Side-chain choices for a minibinder against a Microvirga DUF1476 protein

The target is a DUF1476 domain-containing protein from Microvirga. Its site is mostly helical, with hydrophobic side chains bordered by charged ones.

Target sequence: MTLFEDRERAFEQMFAHDEEARFRALARRNRLLGQWAATQLGLKGQKADDYVNEVGRSLVAQVVDAGLVEKLRVDFEAGGVNLSEEQIRQKMAELMAVAVTQVRSSTW

Starting minibinder, 84 residues: SSEMERELREIIESFLRFVLLKFRGEEPSEKFIEAFQKEILDEETPEELVEALKEEMEEFAKEGDEEAKKILEKVKRFERKYLN

Predicted starting complex, target first:
């Protein structure tokens, strides 16, 4: 089990009794991640909006992180963005912390 | 209709079990299934969900995954029965 799988499972345990809050935090994280990735890819306007929506629509990403990591890795490689899988996963962890804070602040 | 919603919930459950087994080697709890079904149905219309499921399951089916093919067939039958 990798460090990133350990972090994913730790997040799941944090929300073990509030699955709705967990899914809200994941959806928020994925939107933030799409916005960040669109910026890395140099996308603007409608193209950036379309990309953010594409990232946020992934059903697999709502269940497991691995699918979204692979999508970003492929998109970055095609777009000439020099970011490794490790760097992508680190950003995902950072944005999850932001998303959890934002979801907790907005639910009250 | 409640029949349509029941069948759609079954498809969502099949999808969740497939993804968790394939990527995590795990089975979901009943509470997790219910929460996932609720979240998905609150956020997506049946039409949107069917299109997303077809897109994602087709990728796994192209890789030769037999369970993904079965789920894709369930989704297509659901579409013909209720949406077309």
């Amino acid at each position: 089990m990798t460090l990133f799988e350990d972090r994913e499972r730790a997040f799941e345990q944090m929300f073990a009794h509030d699955e709705e809050a967990r899914f809200r935090a994941l959806a928020r994280r994925n939107r933030l991640l799409g916005q960040w990735a669109a910026t890395q890819l140099g996308l603007k306007g409608q193209k950036a909006d379309d990309y953010v929506n594409e990232v946020g629509r992934s059903l697999v990403a709502q269940v497991v992180d691995a699918g979204l990591v692979e999508k970003l890795r492929v998109d970055f490689e095609a777009g000439g963005v020099n970011l490794s899988e490790e760097q992508i996963r680190q950003k995902m962890a950072e944005l999850m912390a932001v998303a959890v804070t934002q979801v907790r602040s907005s639910t009250w | 209709s409640s029949e349509m919603e029941r069948e759609l919930r079954e498809i969502i459950e099949s999808f969740l079990r497939f993804v968790l087994l394939k990527f995590r080697g795990e089975e979901p709890s009943e509470k997790f299934i219910e929460a996932f079904q609720k979240e998905i149905l609150d956020e997506e219309t049946p039409e949107e969900l069917v299109e997303a499921l077809k897109e994602e399951m087709e990728e796994f089916a192209k890789e030769g995954d037999e369970e993904a093919k079965k789920i894709l067939e369930k989704v297509k039958r659901f579409e013909r029965k209720y949406l077309n």

Every structure and effect here comes from computational prediction, with nothing measured in a lab.

At the start, binder helix 1 lies against target L59, V60, V63 and V64. Helix 2 meets target E19, E20, R22, F23 and V63, and helix 3 meets target S58, L59 and V60. Each candidate makes one mutation in the parent, the best design so far.

Does the R24L candidate lose or gain affinity relative to the parent?

Result: It is predicted to lose affinity. Binder R24, in helix 1, rests against target V64. Leucine might seem a natural partner for valine, but the candidate has no reliable bound arrangement, so the cause is unclear.

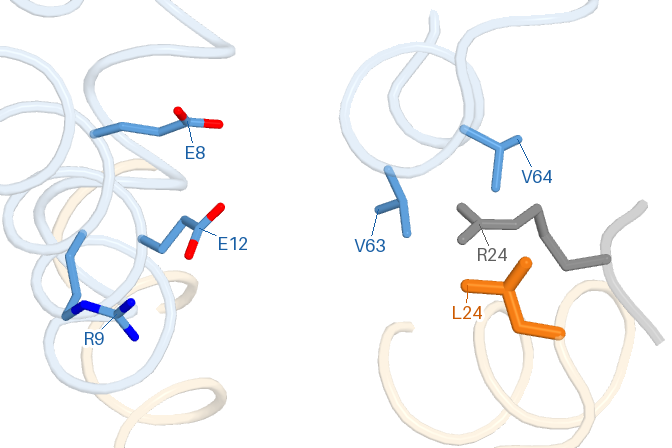
Binder R24L, with the old side chain gray, the new one orange, and target E8, R9, E12, V63 and V64 blue. Only one of the repeated predictions is pictured each time, with dashes for its possible hydrogen bonds; the text counts only contacts that most of the models share.

Is F15L worth making in the binder?

Result: Probably not; binding is predicted to fall. F15 in helix 1 covers target L59 and V60, and with leucine the binder's placement becomes uncertain. The smaller side chain may be unable to span both residues.

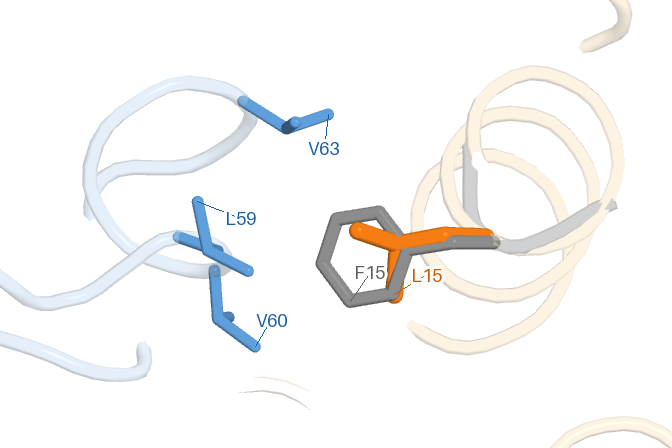
F15L laid onto the parent's pose, with target L59, V60 and V63.

How does binding shift, if at all, with D42P?

Result: Predicted binding shifts upward, and this candidate becomes the parent. Neither residue at this helix 2 position keeps a contact with the target. Elsewhere, binder F32 gains target V63, and binder A35 and E39 reach target E20, while packing is lost between binder L16 and target V63 and between binder E56 and target L59. Proline restricts the backbone and may help indirectly by settling helix 2.

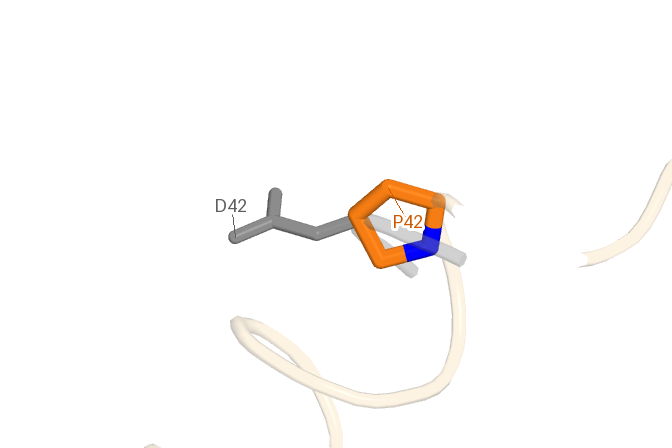
D42P, with no target residue near enough to draw.

Would you expect L53F to help the binder engage the target?

Result: No, it is expected to hinder engagement severely. L53 in helix 3 sits against target L59, and phenylalanine leaves no dependable model of the complex. The ring may be too bulky for this space.

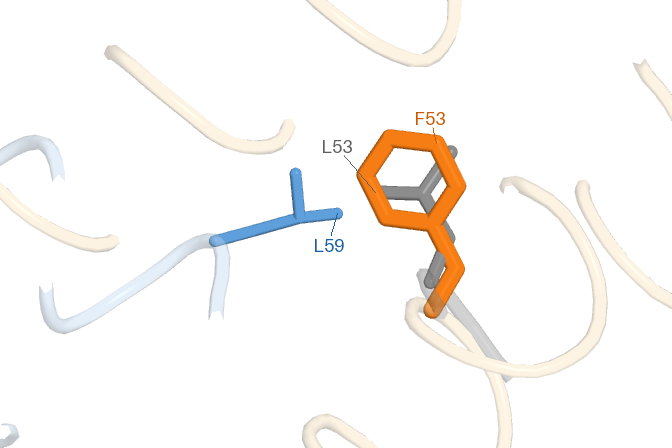
L53F beside target L59.

What is E51D likely to do to binding?

Result: Likely nothing; the prediction is about the same, and the parent stays. Neither acid at this helix 3 position touches the target consistently, so shortening the side chain has little to disturb.

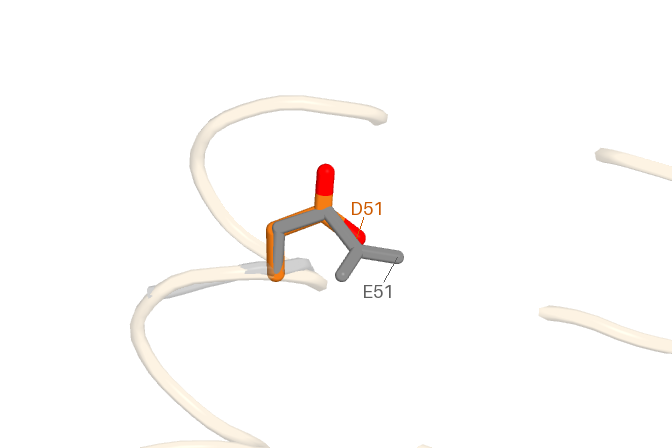
E51D, with no target residue within drawing range.

Does E39D gain or lose affinity against the parent?

Result: It loses a great deal of predicted affinity. Binder E39, in helix 2, lies against target E20 and F23 and forms a salt bridge with target R24, although E20 shares its negative charge. With aspartate, the binder cannot be placed reliably. The shorter acid may keep the repulsion while losing the bridge, and it also suits helices less well.

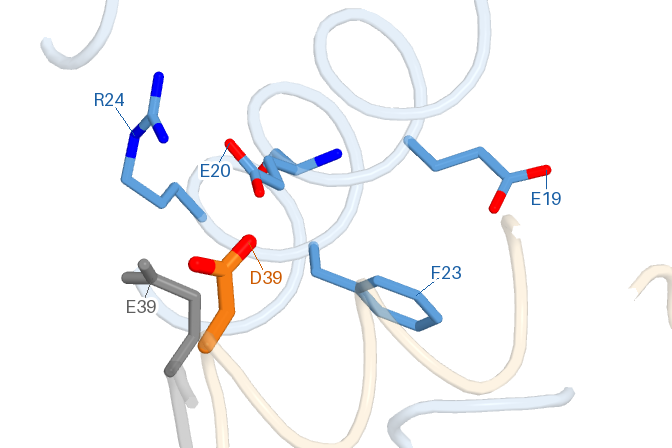
E39D among target E19, E20, F23 and R24.

Is E39A worth trying at the same position?

Result: Probably, yes. A gain in binding is predicted, and E39A joins D42P in the parent. Alanine only grazes target E20, F23 and R24, giving up both the salt bridge and the unfavorable charge pairing. Relief from repulsion, along with alanine's preference for helices, plausibly outweighs the loss. Elsewhere, binder V19 leaves target V60, and binder R24 loses its bridge to target E8 and its proximity to the like-charged target R9.

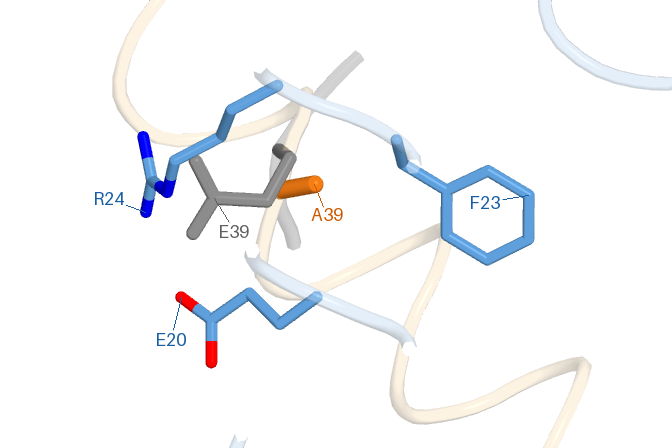
E39A with target E20, F23 and R24.

Which way, if either, does R24F shift binding?

Result: Modelled binding shifts sharply downward. Phenylalanine touches target V64 as arginine does, but binder V19 loses target V64 and binder F36 loses target V63. The rigid ring seems to keep its own contact at the expense of others.

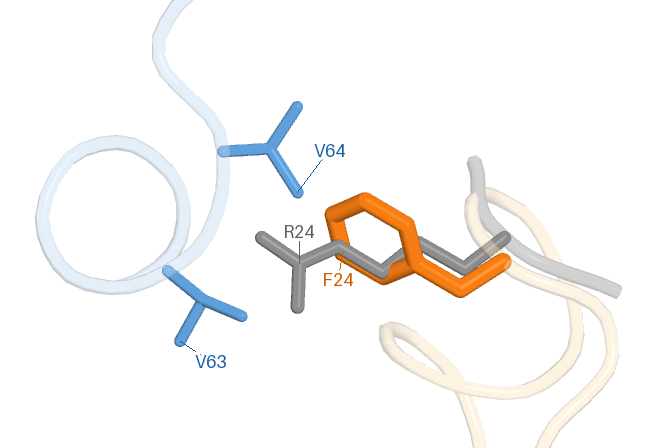
Binder R24F beside target V63 and V64.

Should I12L help the binder engage?

Result: No, predicted engagement seems unaffected, and the mutation is not kept. Neither isomer at this helix 1 position holds a target contact. Binder F32 picks up target E19, without evident benefit.

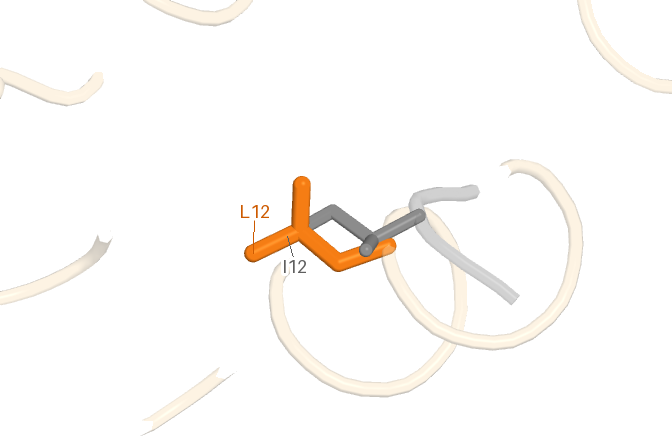
I12L, with no target residue close enough to show.

What is the likely effect of F36L on binding?

Result: It is predicted to diminish binding greatly. F36 in helix 2 touches target F23, Q62 and V63, linking the two stretches of the site. Leucine yields no trustworthy bound structure, perhaps because it cannot reach across both.

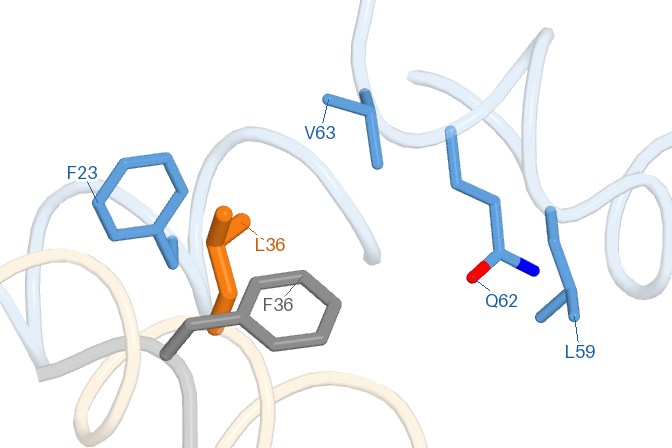
F36L with target F23, L59, Q62 and V63.

Is affinity lost or gained with E43L?

Result: The prediction is a loss. Binder E43, in helix 2, forms a salt bridge with target R24, whereas leucine finds no lasting partner. Binder V19 regains target V60, but that apparently does not repay the missing charge pair.

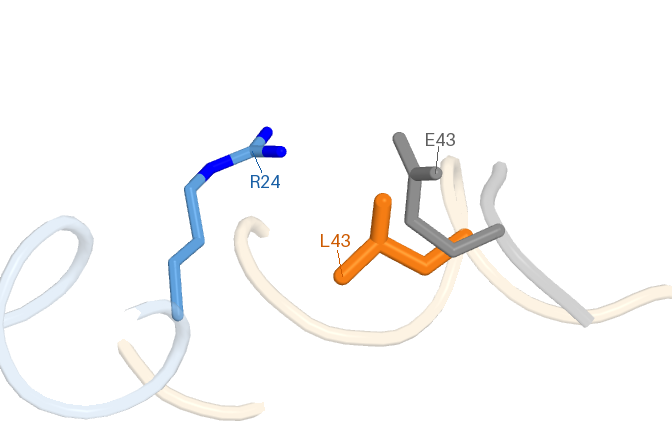
E43L near target R24.

Would A39Q be a worthwhile mutation?

Result: Probably not; binding is expected to weaken. Glutamine rests on target F23, which alanine only brushes. Binder R24 also forms bridges to target E8 and E12 while approaching the like-charged target R9. Despite the added contacts, a long polar side chain may be costly to accommodate here.

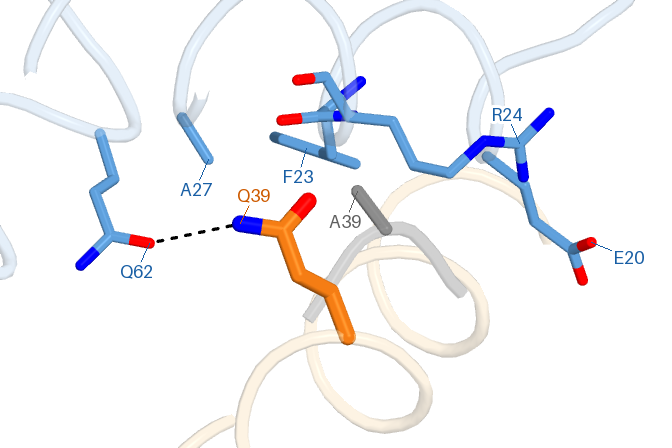
A39Q with target E20, F23, R24, A27 and Q62.

How, if at all, does binding move with L53W?

Result: Computed binding moves steeply downward. The parent's leucine contacts target L59, while tryptophan leaves the binder's position unresolved. Together with L53F, this suggests there is too little room for an aromatic ring.

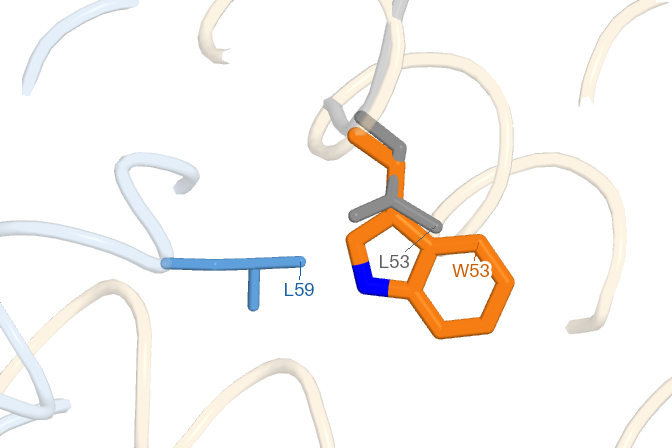
L53W laid onto the parent's pose, with target L59.

Would you expect A39K to improve engagement?

Result: No, it is predicted to hinder it. Where alanine hardly reaches the target, lysine lies on target F23 and hydrogen-bonds to target Q62. Binder F32 also gains target R22, and binder K38 bridges to target E20. These gains do not explain the decline, but alanine outranks every charged or polar residue tried here, which suggests that small and nonpolar suits the spot.

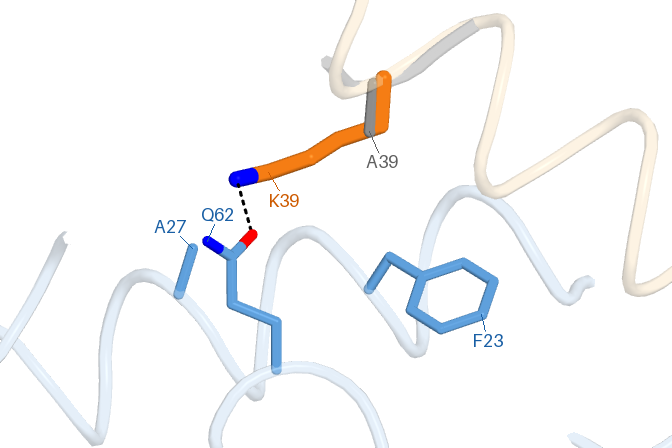
A39K with target F23, A27 and Q62, the old binder laid onto the new pose.

What is R24L likely to do now that the parent carries D42P and E39A?

Result: It is again expected to diminish binding. This time leucine is modelled against target V64, just as arginine is, so contacts alone do not account for the drop. Since phenylalanine also fares poorly, arginine's charge or hydrogen bonding may matter.

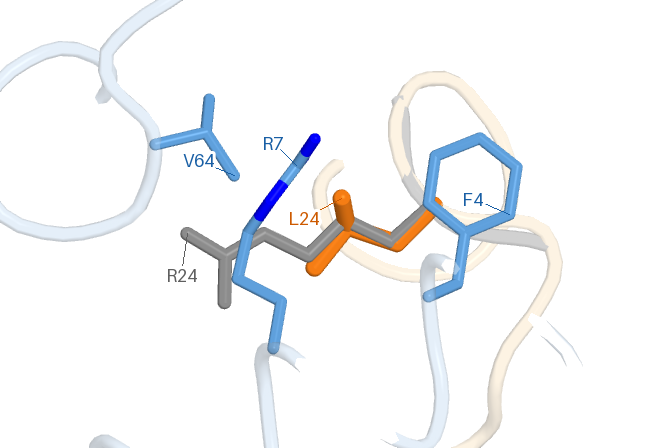
Binder R24L with target F4, R7 and V64, the old binder laid onto the new pose.

Does the A52I candidate lose or gain affinity?

Result: It gains predicted affinity and becomes the parent. A52 in helix 3 touches only target L59; isoleucine keeps that contact and reaches target R57 too. The larger branched side chain probably fills space that alanine leaves open.

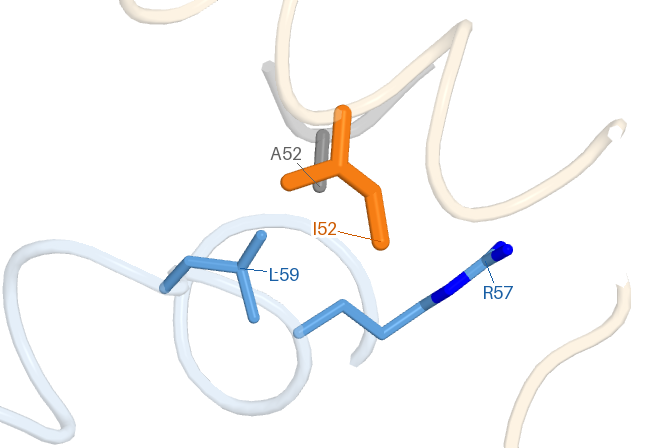
A52I beside target R57 and L59.

The best design overall carries D42P, E39A and A52I. It is predicted to bind far better than the start, and its interface is modelled with confidence.

Final sequence: SSEMERELREIIESFLRFVLLKFRGEEPSEKFIEAFQKAILPEETPEELVEILKEEMEEFAKEGDEEAKKILEKVKRFERKYLN

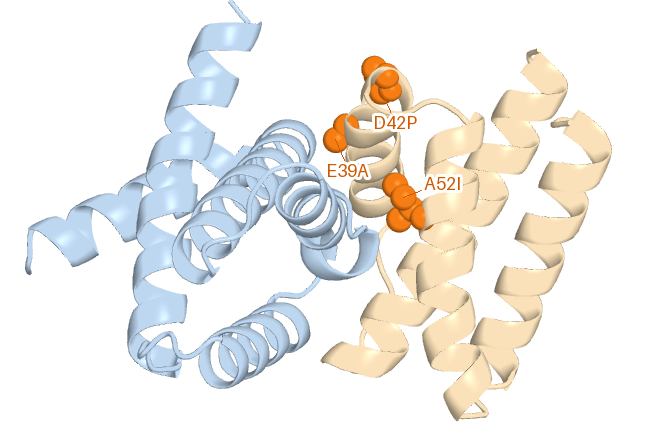
The final complex, with the target pale blue, the binder pale orange, and the D42P, E39A and A52I side chains as orange spheres.

The predictions favor a hydrophobic face over target F23, L59, V60, V63 and V64. On the binder, that means phenylalanine over leucine at 15 and especially 36, with aliphatic I52 and L53 around target L59. Binder L16, V19, L20, F23, F32, A35 and I40 complete this face, and binder E56 hydrogen-bonds to target S58 and the backbone of L59 and V60, though no candidate tests these positions.

Around that face, the predictions favor arginine at binder position 24, which in the final model touches target V64 and hydrogen-bonds to the backbone of target V63. They also favor a small alanine at 39, proline at 42, and glutamate at 43 near target R24. They disfavor aromatic bulk at binder 53, hydrophobic replacements at 24 and 43, and charged or long polar side chains at 39, even when these add contacts.